# Substitutions in a nanobody against an archaeal 3-oxoacid CoA-transferase

The target was 3-oxoacid CoA-transferase from Archaea, possibly a single domain of it.

Target sequence: MNFSKTELMAIAAARMIAKSQAKTIFVGTGLPLLAATLAARLYMHEITLIYESGGISHAPRHLPISVADTRTYKGGFMTTTMDYVMSLASTGRIDLGLLGGAQIDPYGNLNTTVIGSWEKPSVRLPGSGGANEVGSLSNKVMIIMRQDKRKFVPKVDFITTPGWLQGGDSRKEAGLPTPSGPWMVVTQLGLYDFNGKNKRMRLIALMPGVSLDEVQANSSFEIEVASNVGAICDPTEEEIKILRDIDKYKILTGKEE

Starting nanobody (numbered sequentially, not by an antibody scheme): EVQLVESGGGLVQPGGSLRLSCAASGFPFSFFYMSWVRQAPGKGLEWIGRIRVRGKTNYNPSLESLVTISRDNSKNTLYLQMNSLRAEDTATYYCARDLGISPSGIDGLDYWGQGTTVTVSS

The predicted pose of the binder on its target:
């Protein structure tokens, strides 16, 4: 079966979304939205997507342009404001937040802005507003991003979205909500949790055809590896079929990179 | 609602054979990988194996000679055939829906049945 790297990442992310058992999911556009819609359609029963744009969709079967066309569940589309969505996140009502980033460090701290002319990184606490802040207050945070040495760095240029900070209890000590925090990272090379030493990310599975050497070659820090790491199962025909139906105009999956 | 119901457990003599069944409902069974897991009294969970949508299987190497996993997609039923049973095979046996995110083991199983108990004793 032929599939692109983007399709593989979307399917792996959708499987991890299902593993989270989330009922409410904060999601932006692009690959995270494709993955969340696939998970809702194939793996999960009665989930609510809360869009970065402020929309809310119950039991979605299609991408947002057809959110009113839900088929098997109590469906609907509601518009709301970022202030209301922030209220849901801060009171623990968002189970899973899907984020991307330009850089990530071993503790899941994110730089989501531009790489380049930076000052030294500083901690950016929730309360500044914006979609990434809402996602970061979710009970679990899943990060979906491409992996290479420029993105997986020992220290991000500055922290726009706090992860586990310096590890251990440092997120709690900084006054960030608990138990919220980074839960999972999905890249084109593998899956990571944060059950490593001192809350470091830890490789728990490889993408099909990817070696441990390849993972390490695409990271600027040493990747902790769980015992018995191996590849996830290949995409199923049904996963591919449904994914391509969701993105039928090839807006998100038609090109590598 | 995803539901998985195991059956076919019971008392069996050493050297005997037993076939367990798992009836699935509430999801498109034929689209999903499925796994069997067991837990012996006082022990941790032990992954037995997985069956893919088209019937290819992956087994725990330590159990491969003991077990055969099969499925009937027209009946939404998963099967575990066990042969040459020993006292150490006494356990509660679970079927589970398998997300395919763990190469071998239980971390990728999102819905579980209630289990059926197999006792191997003379």
């Amino acid at each position: 079966m032929n599939f692109s790297k983007t399709e593989l990442m979307a399917i792996a992310a959708a499987r991890m979304i299902a593993k989270s058992q989330a009922k409410t999911i904060f999601v932006g556009t692009g690959l995270p939205l494709l993955a969340a819609t696939l998970a809702a359609r194939l793996y999960m029963h009665e989930i609510t997507l809360i869009y970065e744009s402020g929309g809310i969709s119950h039991a979605p079967r299609h991408l947002p342009i057809s959110v009113a066309d839900t088929r098997t569940y109590k469906g609907g589309f509601m518009t709301t404001t970022m202030d209301y969505v922030m209220s849901l996140a801060s009171t623990g009502r968002i189970d899973l937040g899907l984020l991307g980033g330009a850089q990530i460090d071993p503790y899941g701290n994110l730089n989501t802005t531009v790489i380049g002319s930076w000052e030294k990184p500083s901690v950016r606490l929730p309360g500044s507003g914006g979609a990434n802040e809402v996602g970061s207050l979710s009970n679990k945070v899943m990060i979906i991003m491409r992996q290479d040495k420029r993105k997986f760095v020992p220290k991000v240029d500055f922290i726009t979205t706090p992860g586990w900070l310096q590890g251990g209890d440092s997120r709690k000590e900084a006054g960030l909500p608990t138990p919220s925090g980074p839960w999972m990272v999905v890249t084109q090379l593998g899956l990571y949790d944060f059950n490593g030493k001192n809350k470091r990310m830890r490789l728990i599975a490889l993408m099909p055809g990817v070696s441990l050497d390849e993972v390490q070659a695409n990271s600027s820090f040493e990747i902790e590896v769980a015992s018995n790491v191996g590849a996830i199962c290949d995409p199923t025909e049904e996963e591919i079929k449904i994914l391509r139906d969701i993105d039928k105009y090839k807006i998100l999956t038609g090109k590598e990179e | 609602e995803v539901q998985l119901v195991e059956s076919g457990g019971g008392l069996v003599q050493p050297g005997g054979s037993l076939r367990l069944s798992c009836a699935a409902s509430g999801f498109p069974f034929s689209f999903f990988y499925m796994s069997w897991v067991r837990q012996a009294p006082g022990k941790g969970l032990e992954w037995i194996g997985r069956i893919r949508v088209r019937g290819k299987t992956n087994y725990n190497p330590s159990l491969e000679s003991l077990v055969t996993i099969s499925r009937d997609n027209s009946k939404n039923t998963l099967y575990l055939q066990m042969n040459s049973l020993r006292a150490e095979d006494t356990a509660t046996y679970y079927c589970a829906r398998d997300l395919g995110i763990s190469p071998s083991g239980i971390d990728g199983l999102d819905y579980w049945g209630q289990g059926t108990t197999v006792t191997v004793s003379s």

All structures and outcomes described here came from computation, and none was measured in an experiment.

## Mutant 1: P28→T

Predicted affinity rose with P28→T, in the nanobody's CDR1. Neither proline nor threonine made a lasting contact with the target, so the contacts did not explain the gain. Proline restricts the backbone, and replacing it may have let the loop settle more comfortably. T28 became part of the baseline, the best design so far.

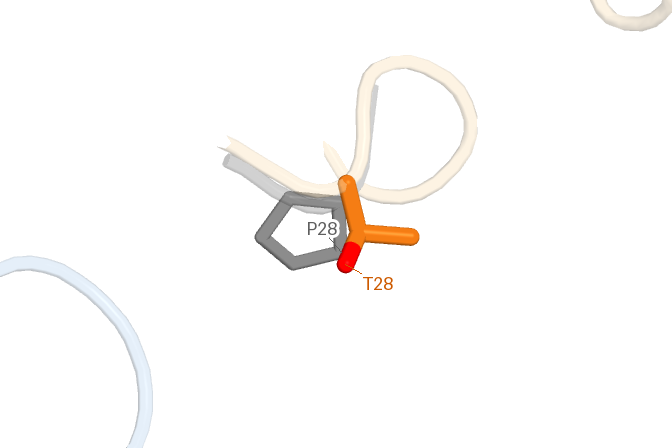
P28→T, with the old side chain gray and the new one orange; target residues are blue in close-ups, but none was near enough to draw here. Throughout, dashed lines are the polar contacts of just the one model drawn; only those that persist from model to model count as bonds in the text.

## Mutant 2: R50→I, I101→F, P103→L

Combining R50→I in CDR2 with I101→F and P103→L in CDR3 was computed to be strongly unfavorable. In the baseline, R50 rested against target C233, I101 against target R15, M16 and K19, and P103 against target G230.

The mutant could not be placed reliably on the target, so its contacts were unknown. A rigid phenyl ring may have crowded the space that isoleucine filled, but any of the three substitutions could have been responsible. None was kept.

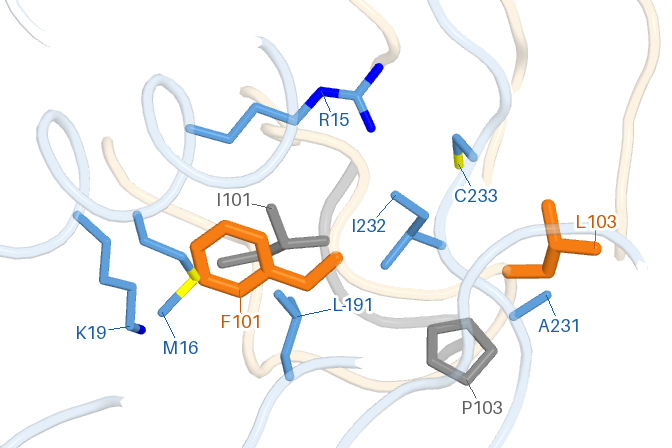
I101→F and P103→L, with target residues including R15, M16, K19 and I232.

## Mutant 3: F32→K, R50→V

With F32→K in CDR1 and R50→V in CDR2, the nanobody was predicted to bind far more weakly. F32 had lain against target L42 and Y43, a hydrophobic surface that would offer little to a charged lysine. Valine, much shorter than arginine, might also have fallen short of target C233. No trustworthy complex emerged to test either idea, and the baseline stood.

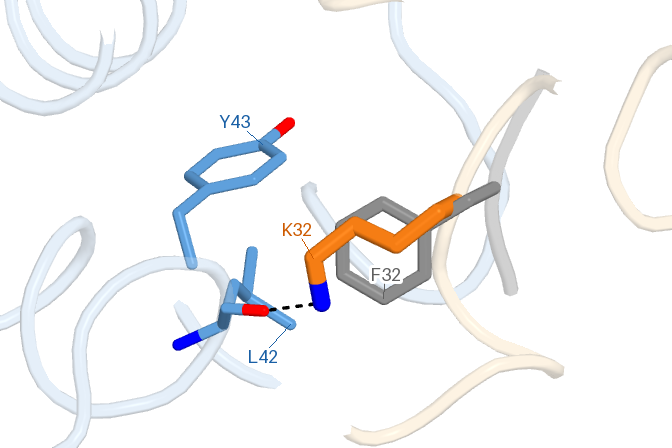
F32→K beside target L42 and Y43.

## Mutant 4: F27→G, P103→S

Predicted binding was essentially unchanged by F27→G in CDR1 and P103→S in CDR3. Position 27 had no persistent target contact before or after. Serine at 103 sat against target G230 as proline had, and nanobody R97 gained packing against target Y43. Neither ring appeared essential, but with no clear gain the pair was not carried forward.

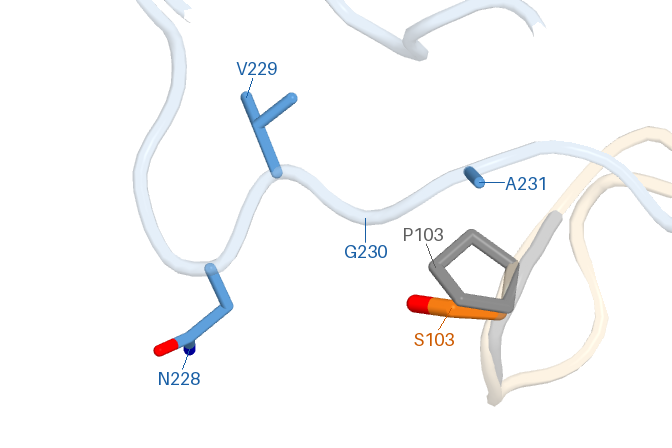
P103→S near target N228, V229, G230 and A231.

## Mutant 5: G26→D, L99→V, D107→L

Predicted affinity fell sharply with G26→D in CDR1 plus L99→V and D107→L in CDR3. L99 had been central, hydrogen bonding through its backbone to target R15 while nestling among target A18, K19 and Y43. The backbone of D107 had bonded to target K19, and G26 had only grazed target H45.

The model found no convincing arrangement for the mutant. Valine is shorter than leucine and branches closer to the backbone, so it may have filled that site poorly, although its effect could not be separated from the others. All three were dropped.

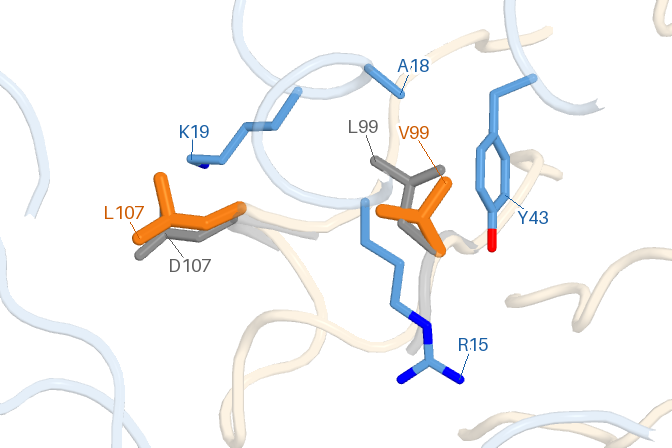
L99→V and D107→L, laid onto the baseline's pose, with target R15, A18, K19 and Y43.

## Mutant 6: R50→T, G100→Y

The mutant carrying R50→T in CDR2 and G100→Y in CDR3 was much less likely to bind, by the model. The backbone of G100 had bridged two parts of the target, hydrogen bonding to R15 and to the backbone of C233. Nanobody R50 had also leaned on C233.

Glycine lets a backbone approach closely, and tyrosine may have obstructed that. However, the mutant's placement was uncertain, and R50 had been replaced too, as in two earlier large losses. The baseline was retained.

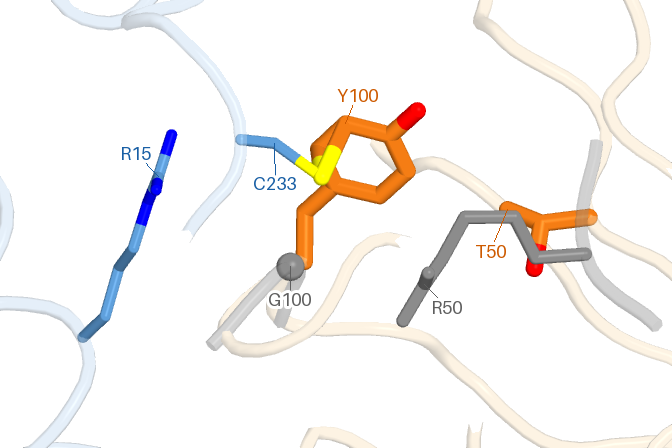
G100→Y and R50→T with target R15 and C233.

## Mutant 7: F27→Y, D110→T

F27→Y in CDR1 and D110→T in CDR3 were together computed to be about neutral. Position 27 again made no stable target contact. The backbone hydrogen bond from D110 to target Q21 gave way to glancing contacts between T110 and target A18, K19 and Q21, while nanobody R52 came to rest on target C233. The lost bond was presumably either minor or compensated. Neither substitution was adopted.

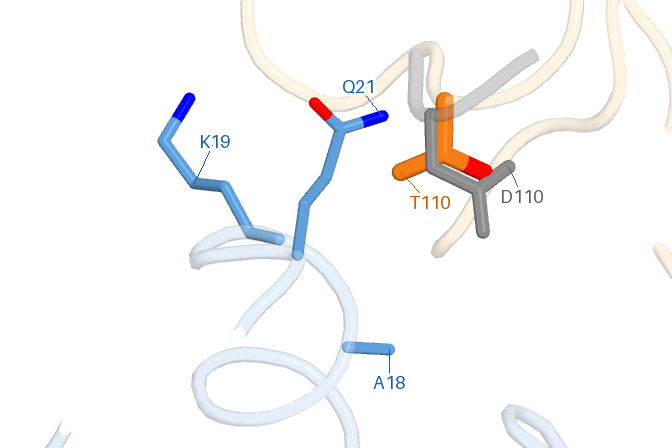
D110→T near target A18, K19 and Q21.

## Mutant 8: F32→Y

Predicted binding was greatly reduced by F32→Y alone, which added just a hydroxyl group in CDR1. Phenylalanine had packed against target L42 and Y43. Tyrosine still met Y43, but its contact with L42 became a hydrogen bond to the target backbone.

These contacts did not readily explain so large a loss. One possibility is that the site preferred a nonpolar side chain, and that the new bond did not repay the cost of accommodating the hydroxyl and stripping away its water. F32 stayed in the baseline.

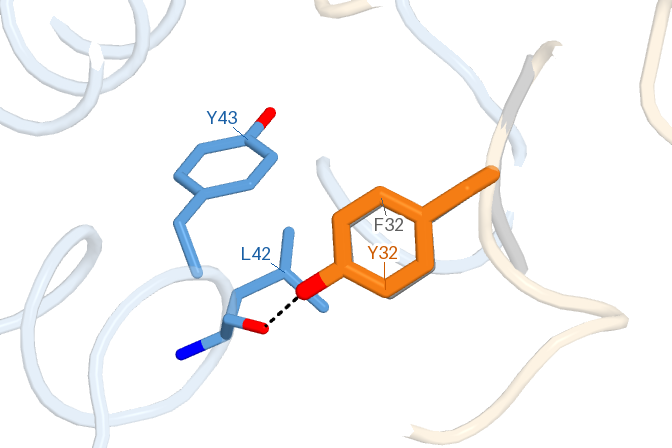
F32→Y beside target L42 and Y43.

## Mutant 9: R54→Y, R97→M, P103→L

R54→Y in CDR2, with R97→M and P103→L in CDR3, was computed to be highly unfavorable. R54 had formed a salt bridge with target E237, R97 had hydrogen bonded to the backbone of target Y43, and P103 had met target G230.

No dependable bound structure was obtained. Tyrosine cannot supply a positive charge and the methionine side chain cannot donate a hydrogen bond, so the loss of two polar anchors was a plausible cause, though L103 may have contributed. The set was discarded.

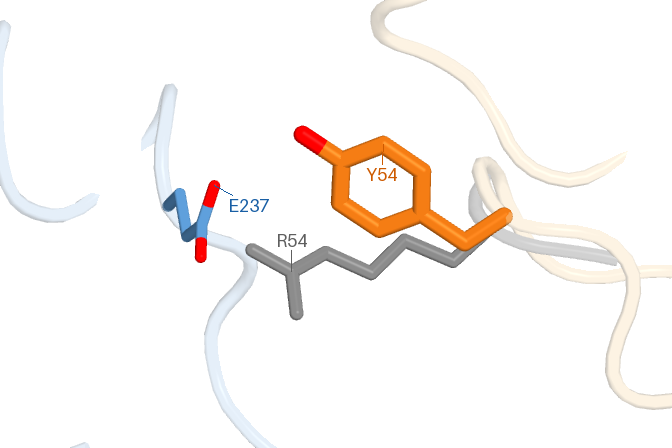
R54→Y, laid onto the baseline's pose, with target E237.

## Mutant 10: F32→V, R54→K, I101→L

With one substitution in each CDR, F32→V, R54→K and I101→L, the nanobody was predicted to bind more tightly. V32 held on to target Y43 but no longer reached L42. K54 preserved the salt bridge to target E237, and L101 covered target R15, M16 and K19 as isoleucine had. Elsewhere, nanobody F31 gained contact with target I242, and R97 with target Y43.

Each position kept its hydrophobic or positive character while changing shape, which may have let its neighbors fit better. No single substitution could be credited. All three joined T28 in the baseline.

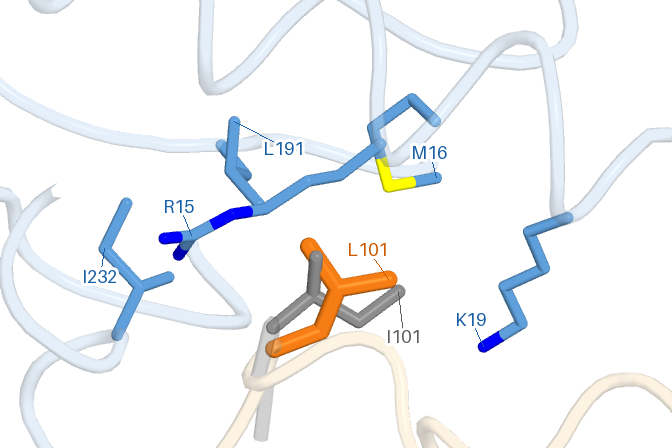
I101→L among target R15, M16, K19, L191 and I232.

## Mutant 11: G100→F

Predicted affinity fell when G100→F was made in CDR3. Phenylalanine kept the backbone hydrogen bond to target R15 and lay against target C233 and T236, but the backbone-to-backbone bond with C233 disappeared.

The effects spread. Nanobody T28 gained a hydrogen bond to target H45 and P103 reached target C233, while nanobody F31, Y33 and L99 lost their packing against target E238, C233 and R15, respectively. The added bulk apparently disturbed a close fit more than its new contacts could repay. Glycine was kept.

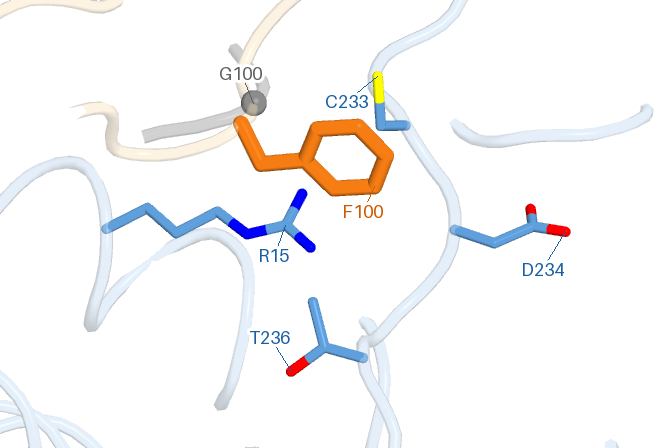
G100→F with target R15, C233, D234 and T236.

## Mutant 12: L99→D

By the model, L99→D in CDR3 left the nanobody far less likely to bind. Leucine had been surrounded by target R15, A18, K19 and Y43, and the aspartate mutant had no well-defined position on the target.

An acid might seem a natural partner for R15 and K19. But arginine and lysine also have long hydrocarbon stems, which together with alanine and tyrosine probably formed a site that needed nonpolar bulk. The baseline kept L99.

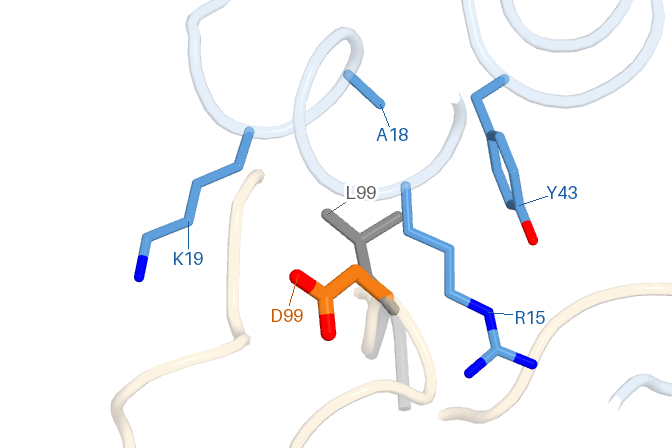
L99→D, laid onto the baseline's pose, with target R15, A18, K19 and Y43.

## Mutant 13: L101→D, P103→I, D107→E

Three CDR3 substitutions, L101→D, P103→I and D107→E, reduced predicted binding severely. L101 had covered target R15, M16 and K19, with P103 against target G230, and the mutant's binding geometry was unresolved.

As at position 99, trading leucine for a short, charged side chain may have removed needed hydrophobic contact. The accompanying substitutions left that unproven, and none of the three was kept.

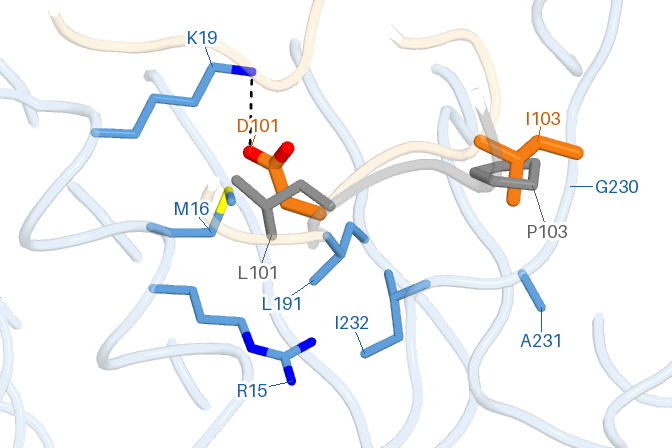
L101→D and P103→I, with target residues including R15, M16, K19 and G230.

## Mutant 14: V53→L, Y111→R

Predicted binding improved with V53→L in CDR2 and Y111→R in CDR3. Valine had made no consistent target contact, whereas the longer leucine reached target E238, perhaps along the nonpolar part of its side chain. Position 111 only brushed target Q21, whether as tyrosine or arginine.

The new contact made L53 the more obvious explanation, but neither substitution was tried alone. Both entered the baseline.

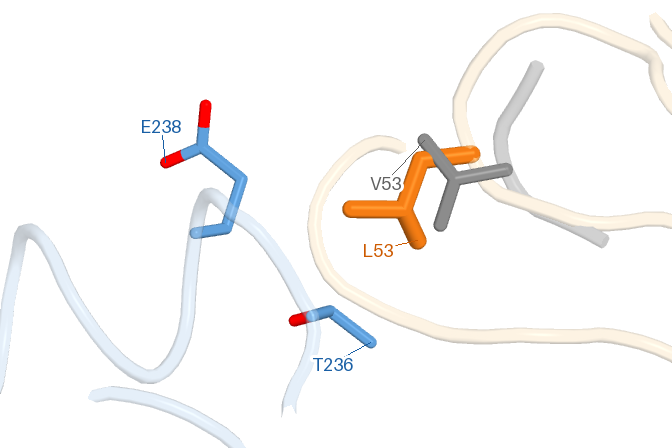
V53→L near target T236 and E238.

## Mutant 15: V32→F, L101→F, R111→Y

V32→F in CDR1, with L101→F and R111→Y in CDR3, made predicted affinity fall steeply. In the baseline, V32 had met target Y43, L101 had lain across target R15, M16 and K19, and R111 had skimmed target Q21. The mutant could not be positioned with any certainty.

F32 and Y111 had both been tolerated in earlier baselines, so suspicion fell on F101, which was also present in mutant 2. Its ring may have been too bulky for the site, although it was never tested alone. The baseline stood.

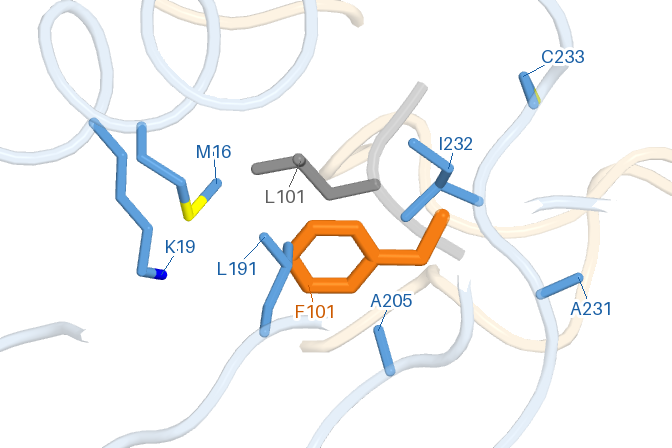
L101→F, with target residues including M16, K19, L191, A205 and I232.

## The resulting design

The best design overall was mutant 14, carrying P28→T, F32→V, V53→L, R54→K, I101→L and Y111→R. It was predicted to bind far more tightly than the starting nanobody, and its interface was modelled with confidence.

Final sequence: EVQLVESGGGLVQPGGSLRLSCAASGFTFSFVYMSWVRQAPGKGLEWIGRIRLKGKTNYNPSLESLVTISRDNSKNTLYLQMNSLRAEDTATYYCARDLGLSPSGIDGLDRWGQGTTVTVSS

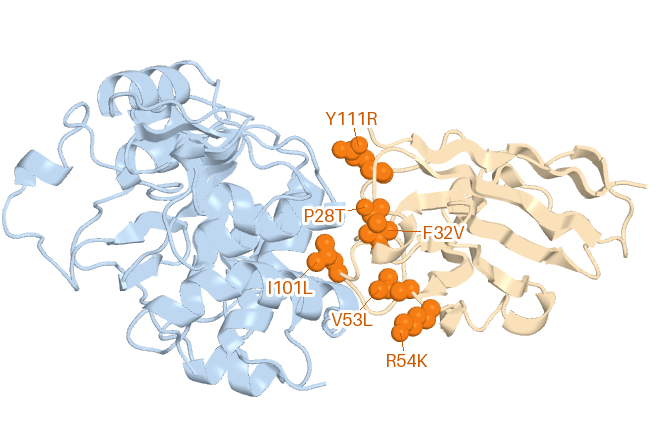
The final complex, with the target pale blue, the nanobody pale orange and the side chains that differ from the start as orange spheres.

## What this target wants from a binder

The predictions favored a CDR3 with glycine between two aliphatic residues. L99 and L101 covered the target helix bearing R15 and K19, while G100 hydrogen bonded through its backbone to target R15 and C233. Isoleucine also served at 101, and proline or serine suited position 103, against target G230.

Around that core, the favored designs placed hydrophobic side chains on the target: F31 on L42, E238 and I242, valine or phenylalanine at 32 on Y43, Y33 on C233 and T236, and L53 on E238. They also kept a positive charge at 54 for target E237, and R97 for the backbone of target Y43. Threonine was preferred to proline at 28 despite making no lasting contact.

Single substitutions argued against aspartate at 99, phenylalanine at 100 and tyrosine at 32. The predictions also disfavored phenylalanine or aspartate at 101, leucine or isoleucine at 103, and replacing R50 or D107, but less certainly, because those changes only ever came alongside others.